Interviewer: The target is a Fic family protein from a candidate division NC10 bacterium, possibly just one domain of it. The binder is a nanobody of 114 residues. Everything said here about structure or ranking is a model's prediction; none of it is a laboratory measurement.
Target sequence: MNEYTLYKEYRIHTAQLRSALWVSTIVRAGERTAMTNDSLTPAVTRVPGEYLAEVEALQAAMQYINHLDGTH
Starting nanobody: QVQLQESGGGLVQAGGSLRLSCAASGSIASYYSPGWYRQAPGKQREFVAISHFGDTAYAGSVKGRFTISRDNAKNTVYLQMNSLEPEDTAVYYCNVYRPGVNYWGQGTQVTVSA

The predicted pose of the binder on its target:
């Protein structure tokens, strides 16, 4: 069961790949996912990078979100 | 090397509050990202809260009820837990992380009775 993390206006999900590396994805809080509606905009964004620990993938997502605030 | 010691756990009735503390024996200043995790019997350890360079993030299940904070003068990280529910029952672990360094405390039991 995936838990999510709330950060600013986003939900962050982490997942471990078969390689044992960790990744994260983000979706704007309150937006529908692609599974629930074929919206005109993508619901989920993959944060770049793969990490040895879950906390690193979480931190990368937070930094990615902070960058979005600074540029659009 | 950093040693972490959690305290403040215990038995509390649903709707109650607890404040967990995590005291570090070494410097964990701005180079560490303190966080809290929890593990209930038979379940995987799950993320609760993190403080990363002044930004905070929370698991969805605890947002609005739990608050992470820190006192740099005391080298201590806190988790204020309000509106506790039986589902919050778990061993709570303090964690500090930076690349190459991942330290965990021994845990403190929190039990929330109906």
């Amino acid at each position: 069961m995936n838990e999510y993390t709330l950060y600013k206006e986003y939900r962050i999900h982490t997942a471990q790949l078969r390689s044992a590396l960790w990744v994260s994805t983000i979706v704007r809080a309150g937006e529908r996912t692609a599974m629930t509606n074929d919206s005109l905009t993508p619901a989920v964004t993959r944060v770049p990078g793969e990490y040895l620990a879950e906390v690193e993938a979480l931190q990368a997502a937070m930094q990615y979100i902070n960058h979005l605030d600074g540029t659009h | 090397q950093v040693q972490l010691q959690e305290s403040g756990g215990g038995l509390v009735q649903a709707g109650g509050s607890l404040r967990l503390s995590c005291a570090a024996s070494g410097s964990i200043a701005s180079y560490y990202s303190p966080g809290w995790y929890r593990q209930a019997p038979g379940k995987q350890r799950e993320f609760v809260a993190i403080s990363h360079f002044g930004d905070t993030a929370y698991a969805g299940s605890v947002k609005g009820r739990f608050t992470i904070s820190r006192d740099n003068a005391k080298n201590t990280v806190y988790l204020q837990m309000n509106s506790l529910e039986p589902e919050d029952t778990a061993v709570y672990y303090c964690n500090v992380y930076r690349p190459g360094v991942n330290y965990w405390g021994q845990g403190t039991q929190v039990t929330v009775s109906a």
Numbering runs sequentially along each chain. Where does the nanobody sit?

Designer: On a helix and a neighbouring strand of the target. The helix offers Val55, Glu56, Leu58, Gln59, Met62, Gln63 and Asn66, with Ala53 in the loop just before it. The strand runs from Tyr4 to Tyr7. In the starting model, the nanobody's Ile50 and Phe47 cover the greasy patch around target Leu58, while its Ser33 hydrogen-bonds to target Gln59. Its Asp55 bonds to target Tyr7 and Asn66, and the backbones of its Tyr58 and Gly60 pair with the target strand.

Interviewer: The first round has one edit, Tyr97Leu, in the third binding loop, CDR3. How does it do?

Designer: It ranks far worse than the starting design, which stays the incumbent. Tyr97 packs on target Val55, Glu56 and Gln59 and hydrogen-bonds to Glu56. With leucine there, the model no longer settles on a trustworthy placement. Leucine is greasy but has neither an aromatic ring nor a hydroxyl, which probably matters on this mixed surface.

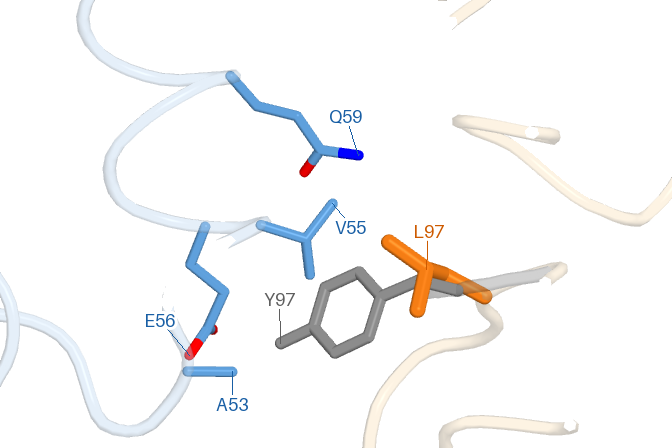
Tyr97Leu laid onto the earlier design's pose, with the old side chain gray, the new one orange, and target residues Ala53, Val55, Glu56 and Gln59 blue. These views use one predicted model apiece and draw its polar contacts as dashes; only those that persist from model to model count as bonds in the text.

Interviewer: Next, two edits in CDR2: Ile50Trp and Thr56Ile.

Designer: The pair scores far below the incumbent, so neither edit is kept. Ile50 sits against target Leu58 and Met62; Thr56 only grazes target Tyr7. Again the model gives no placement worth trusting. Tryptophan may simply be too bulky for the space isoleucine fills, but the round doesn't separate the two edits.

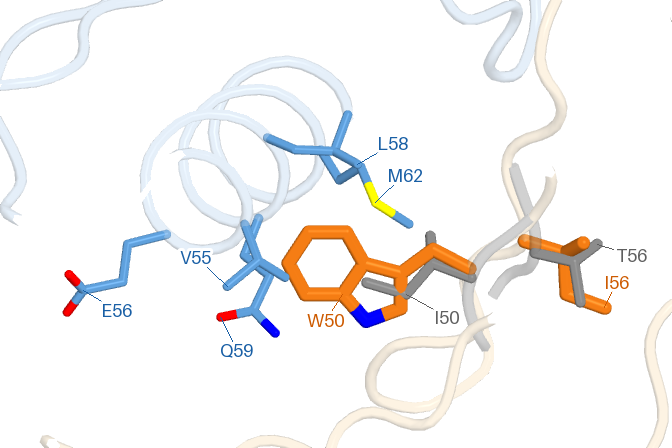
Ile50Trp and Thr56Ile laid onto the earlier design's pose, with target residues Val55, Glu56, Leu58, Gln59 and Met62.

Interviewer: Now Phe53Gln in CDR2 comes with Asn102Tyr in CDR3. Neither original residue has a steady contact with the target. What happens?

Designer: This version ranks better and becomes the incumbent, carrying both edits. Tyr102 now packs on target Ala53 and Val55, and its side chain hydrogen-bonds to the backbone of Val55. The nanobody's Tyr97 also reaches target Ala53, while His52 loses its packing on Met62. Gln53 gains no steady contact. The new contacts point towards Tyr102, whose ring can pack while its hydroxyl bonds, though the gain belongs formally to the pair.

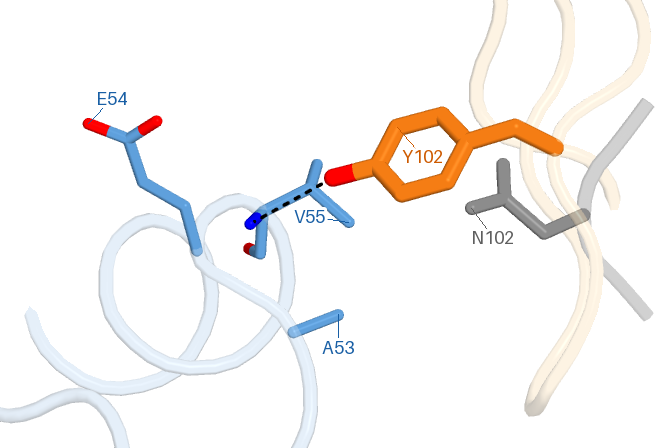
Asn102Tyr beside target residues Ala53, Glu54 and Val55.

Interviewer: His52Phe is alone in the following round. What does the ring swap do?

Designer: It ranks higher than the incumbent and replaces it. In the previous model, His52 packs only on target Gln59. Phe52 covers Gln59, Met62 and Gln63. A greasier ring plausibly suits Met62 and the flat flanks of the two glutamines, and as the only edit it earns the credit.

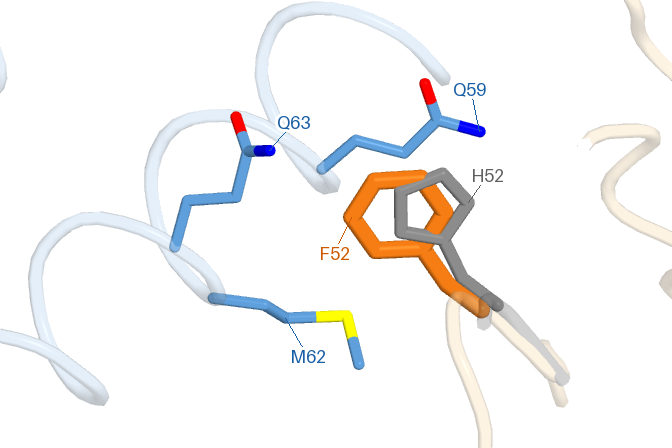
His52Phe beside target residues Gln59, Met62 and Gln63.

Interviewer: Asp55Tyr is another single edit in CDR2. Does a larger side chain help there?

Designer: No, it ranks worse than the incumbent, and Asp55 stays. Tyr55 touches more of the target: it packs on Tyr7, Lys8, Asn66 and His72 and bonds to the backbone of His72. What disappears is the aspartate's hydrogen bonding to Tyr7 and Asn66. The likely lesson is that wider packing doesn't make up for losing those polar contacts.

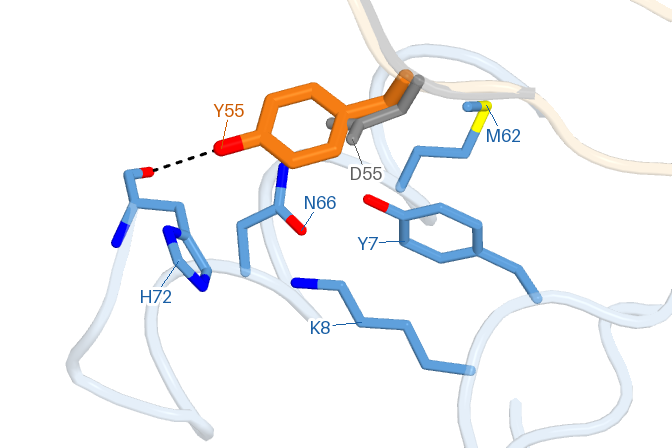
Asp55Tyr beside target residues Tyr7, Lys8, Met62, Asn66 and His72.

Interviewer: Three edits arrive together: Pro34Ser in CDR1, Gln53Gly in CDR2 and Tyr102His in CDR3.

Designer: The triple ranks about level with the incumbent, so it isn't carried forward. His102 still packs on target Val55 but gives up Ala53 and the bond to Val55's backbone. Gly53 drops a marginal touch on Gln63, and residue 34 has no steady contact in either form. Those losses might be expected to cost something. The contacts don't show what, if anything, offsets them.

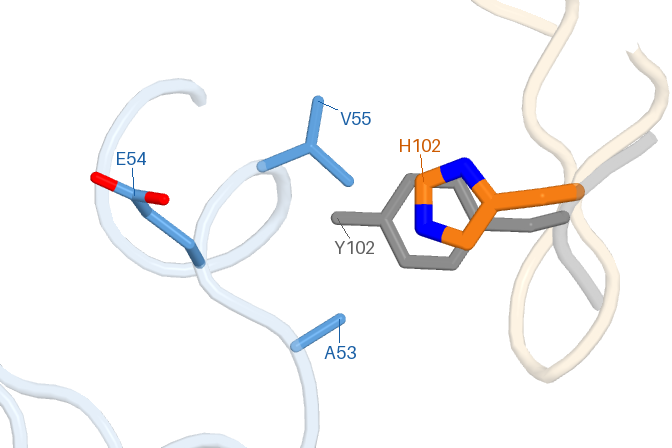
Tyr102His beside target residues Ala53, Glu54 and Val55.

Interviewer: Another triple: Ser33Thr, Gln53Asp and Asp55Ile.

Designer: Far worse than the incumbent in the ranking, and all three are dropped. The model finds no reliable placement. Ser33 normally bonds to target Gln59, and Asp55 to Tyr7 and Asn66. Isoleucine can't replace the aspartate's polar contacts, which may contribute, but the share of each edit is unknown.

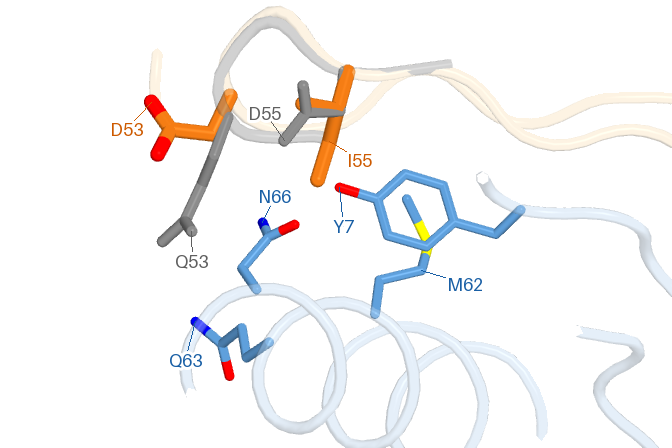
Asp55Ile and Gln53Asp beside target residues Tyr7, Met62, Gln63 and Asn66.

Interviewer: What about Pro99Asn, alone, in CDR3?

Designer: It makes next to no difference to the ranking, and the incumbent keeps its proline. Pro99 has only a glancing touch on target Glu56, and Asn99 has no steady contact. With so little at stake at the interface, a neutral result is unsurprising.

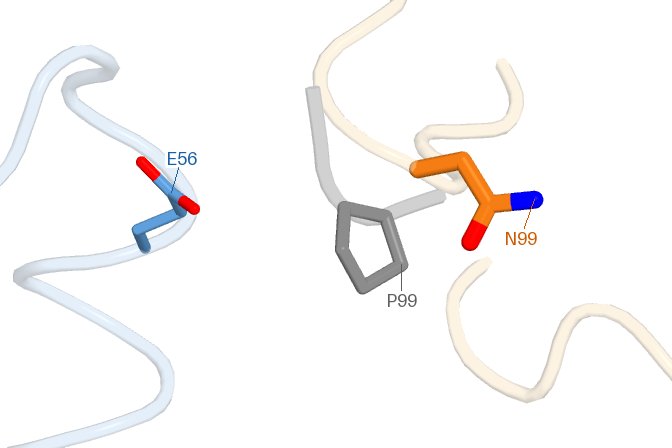
Pro99Asn beside target residue Glu56.

Interviewer: Ile50Asn and Tyr58Trp come next. One changes a greasy contact; the other replaces a residue whose backbone pairs with target Leu6.

Designer: Together they score far below the incumbent, which is unchanged. The nanobody is placed differently on the target. Asn50 bonds to Gln59 but no longer packs on Leu58 and Met62, and Trp58 has no steady contact. A polar side chain is probably a poor match for that greasy patch, although the shifted pose and the second edit blur the cause.

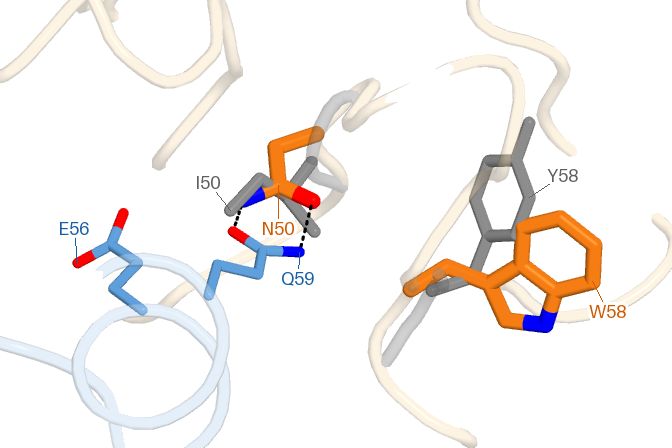
Ile50Asn and Tyr58Trp, with the old nanobody laid onto the new pose, beside target residues Glu56 and Gln59.

Interviewer: Phe52Tyr, Pro99Asn and Tyr102Glu form the next set. Does a hydroxyl at position 52 pay off?

Designer: The set as a whole ranks lower than the incumbent and is set aside. Tyr52 keeps all of Phe52's packing and adds a hydrogen bond to target Gln63. Glu102, however, packs only on Val55, losing Ala53 and the backbone bond, and Tyr97 also loses Ala53. Placing a negative charge near the target's own Glu54 and Glu56 may hurt. Since Pro99Asn alone is neutral, suspicion falls on the other two, without settling between them.

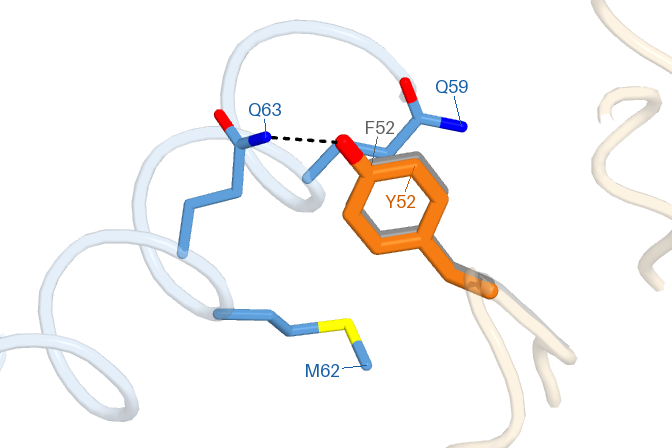
Phe52Tyr beside target residues Gln59, Met62 and Gln63.

Interviewer: Now Ala29Ser and Tyr32Glu in CDR1, again with Pro99Asn. None of the original residues has more than a glancing contact.

Designer: This trio ranks better, and all three edits enter the incumbent. Yet none of the new side chains has a steady contact with the target, so the interface doesn't explain the gain. Pro99Asn is neutral by itself, which hints at the CDR1 edits or at a combined effect, but nothing here isolates either.

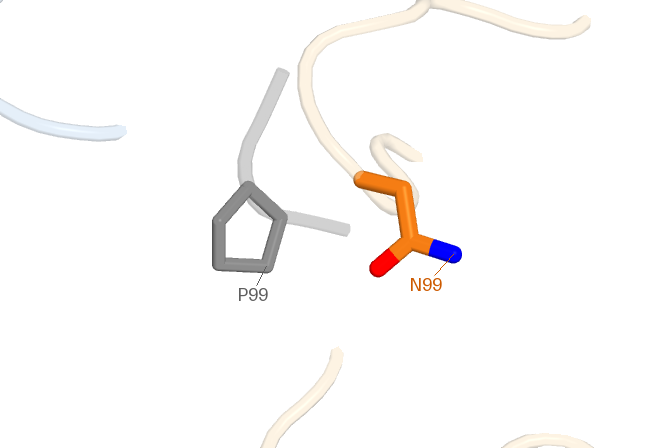
Pro99Asn, with the old nanobody laid onto the new pose and no target residue close enough to be drawn.

Interviewer: Three conservative-looking edits in CDR2 follow: Ile50Val, Asp55Asn and Ala57Ser.

Designer: They rank far worse than the incumbent, and none survives. The model loses confidence in the placement altogether. The original residues matter here: Ile50 packs on Leu58 and Met62, Asp55 bonds to Tyr7 and Asn66, and Ala57 packs on Tyr7 and Met62. Valine is smaller, asparagine lacks the charge and serine is more polar, so several small mismatches may add up. The round can't say which dominates.

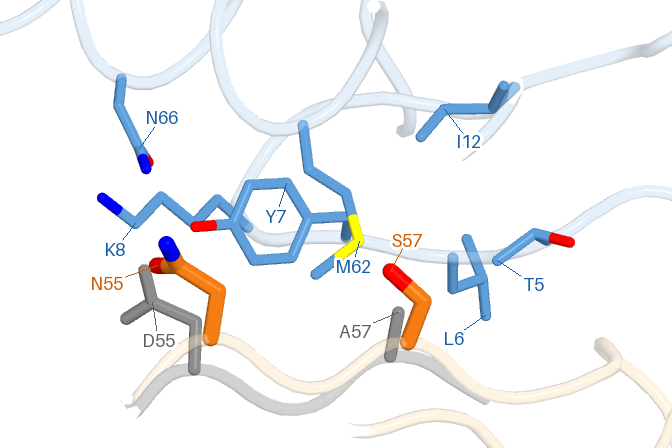
Asp55Asn and Ala57Ser laid onto the earlier design's pose, with target residues Thr5, Leu6, Tyr7, Lys8, Ile12, Met62 and Asn66.

Interviewer: Ser33Val tests one position alone. Can packing stand in for the hydrogen bond?

Designer: Apparently not: it scores far below the incumbent, and Ser33 remains. Val33 packs on target Val55 and Gln59, but the bond to Gln59 is gone. Nearby, Phe52 loses Met62 and Gln53 loses a hydrogen bond to Gln63, while Ile50 gains contact with Val55. The likeliest reading is that Gln59 needs a polar partner here.

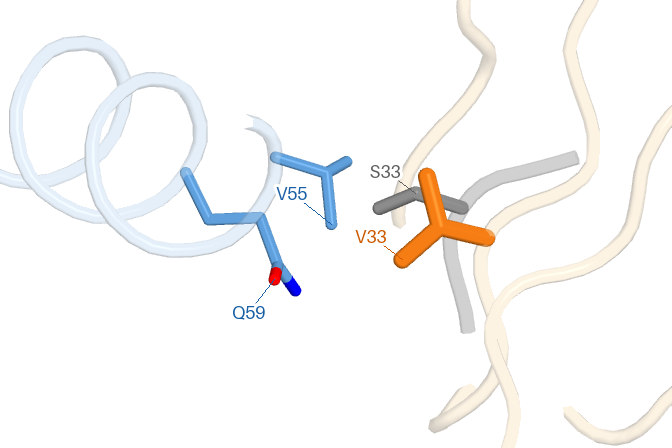
Ser33Val beside target residues Val55 and Gln59.

Interviewer: Both CDR3 tyrosines change next: Tyr97Phe and Tyr102Asn.

Designer: The double edit ranks worse than the incumbent, so both tyrosines stay. Phe97 keeps the packing on Ala53, Val55 and Glu56. Asn102 merely grazes Val55, losing Ala53 and the backbone bond. The lost contacts implicate the small, non-aromatic asparagine, but a cost from Phe97 can't be excluded.

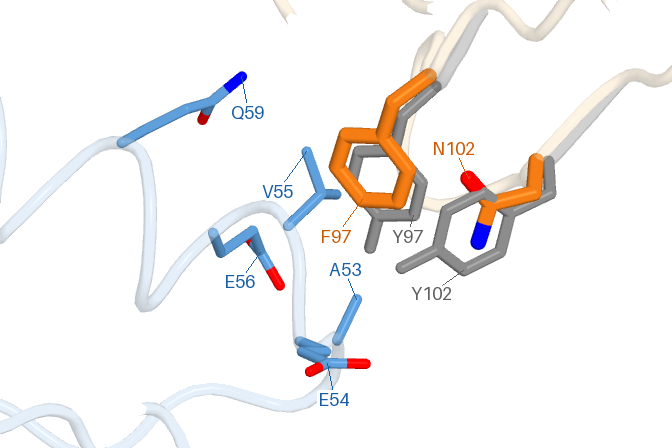
Tyr97Phe and Tyr102Asn beside target residues Ala53, Glu54, Val55, Glu56 and Gln59.

Interviewer: And Phe52Leu, Asp55Glu and Thr56Ser, all in CDR2?

Designer: As a group they rank below the incumbent and are not adopted. Leu52 still packs on Gln59 and Met62 but not Gln63. Glu55 keeps its packing on Tyr7 yet loses the bonds to Tyr7 and Asn66, and Gln53 loses its bond to Gln63. Glutamate has the right charge but is longer, so size may matter at position 55 too. The blame is shared among the edits.

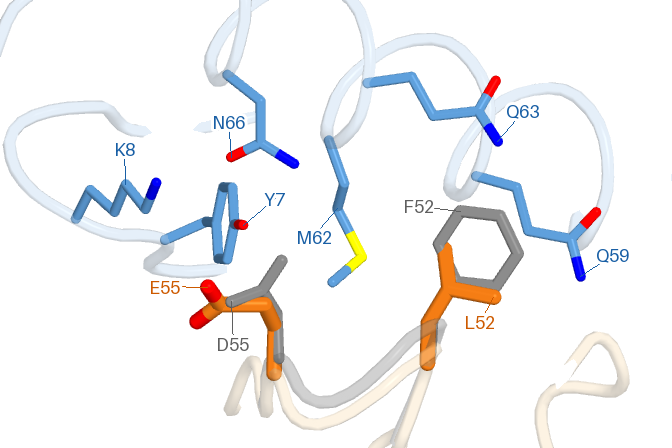
Phe52Leu and Asp55Glu beside target residues Tyr7, Lys8, Gln59, Met62, Gln63 and Asn66.

Interviewer: Ile50Leu, Tyr58Phe and Tyr97Lys make up this round. Which contacts hold?

Designer: The combination ranks far worse than the incumbent, which stands. Leu50 keeps Leu58 and Met62 and adds Gln59; Phe58 keeps the backbone pairing with Leu6. Lys97 retains only a faint touch on Gln59. Elsewhere, Tyr102 loses Ala53 and its backbone bond, and Asp55 trades its bond to Asn66 for a salt bridge with Lys8. Losing the ring at 97 is the most visible damage, though the edits aren't tested apart.

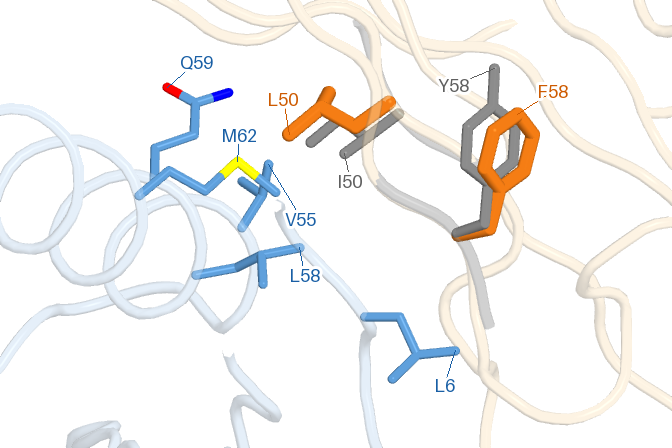
Ile50Leu and Tyr58Phe beside target residues Leu6, Val55, Leu58, Gln59 and Met62.

Interviewer: So which design ends up on top?

Designer: The one with Ala29Ser, Tyr32Glu, His52Phe, Phe53Gln, Pro99Asn and Asn102Tyr. It ranks far better than the starting design, and its modelled interface is confident.
Final nanobody: QVQLQESGGGLVQAGGSLRLSCAASGSISSYESPGWYRQAPGKQREFVAISFQGDTAYAGSVKGRFTISRDNAKNTVYLQMNSLEPEDTAVYYCNVYRNGVYYWGQGTQVTVSA

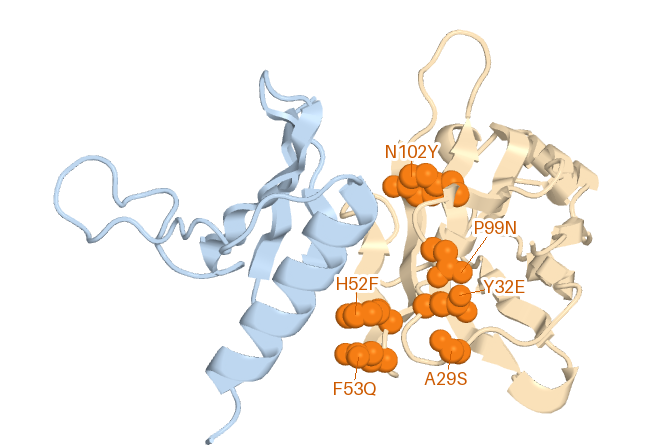
The whole final complex, with the target pale blue, the nanobody pale orange, and the side chains that differ from the start shown as orange spheres.

Interviewer: What does this target want from a binder?

Designer: The predictions favor a small polar residue at 33 to bond with target Gln59; valine alone is very costly. At 50 they favor isoleucine against Leu58 and Met62, although every alternative there is tested in company. At 52 a phenylalanine clearly beats histidine over Gln59, Met62 and Gln63. Tyrosine and leucine appear only in mixed rounds that rank lower.

At 55, keep the short, acidic aspartate for Tyr7 and Asn66. Tyrosine alone is worse, and no round that replaces this aspartate ranks better. At 97, keep tyrosine: leucine alone fails badly, and phenylalanine is unproven. At 102, tyrosine looks favorable beside Ala53 and Val55, with histidine possibly tolerated. Keep the backbone pairing of residues 58 and 60 with the target's strand.

Avoid trading polar contacts for greasy bulk at 33 or 55, and be wary of negative charge at 102. Position 99 looks free to vary. The CDR1 changes at 29 and 32 are worth keeping as a set with Asn99, but their benefit remains unexplained.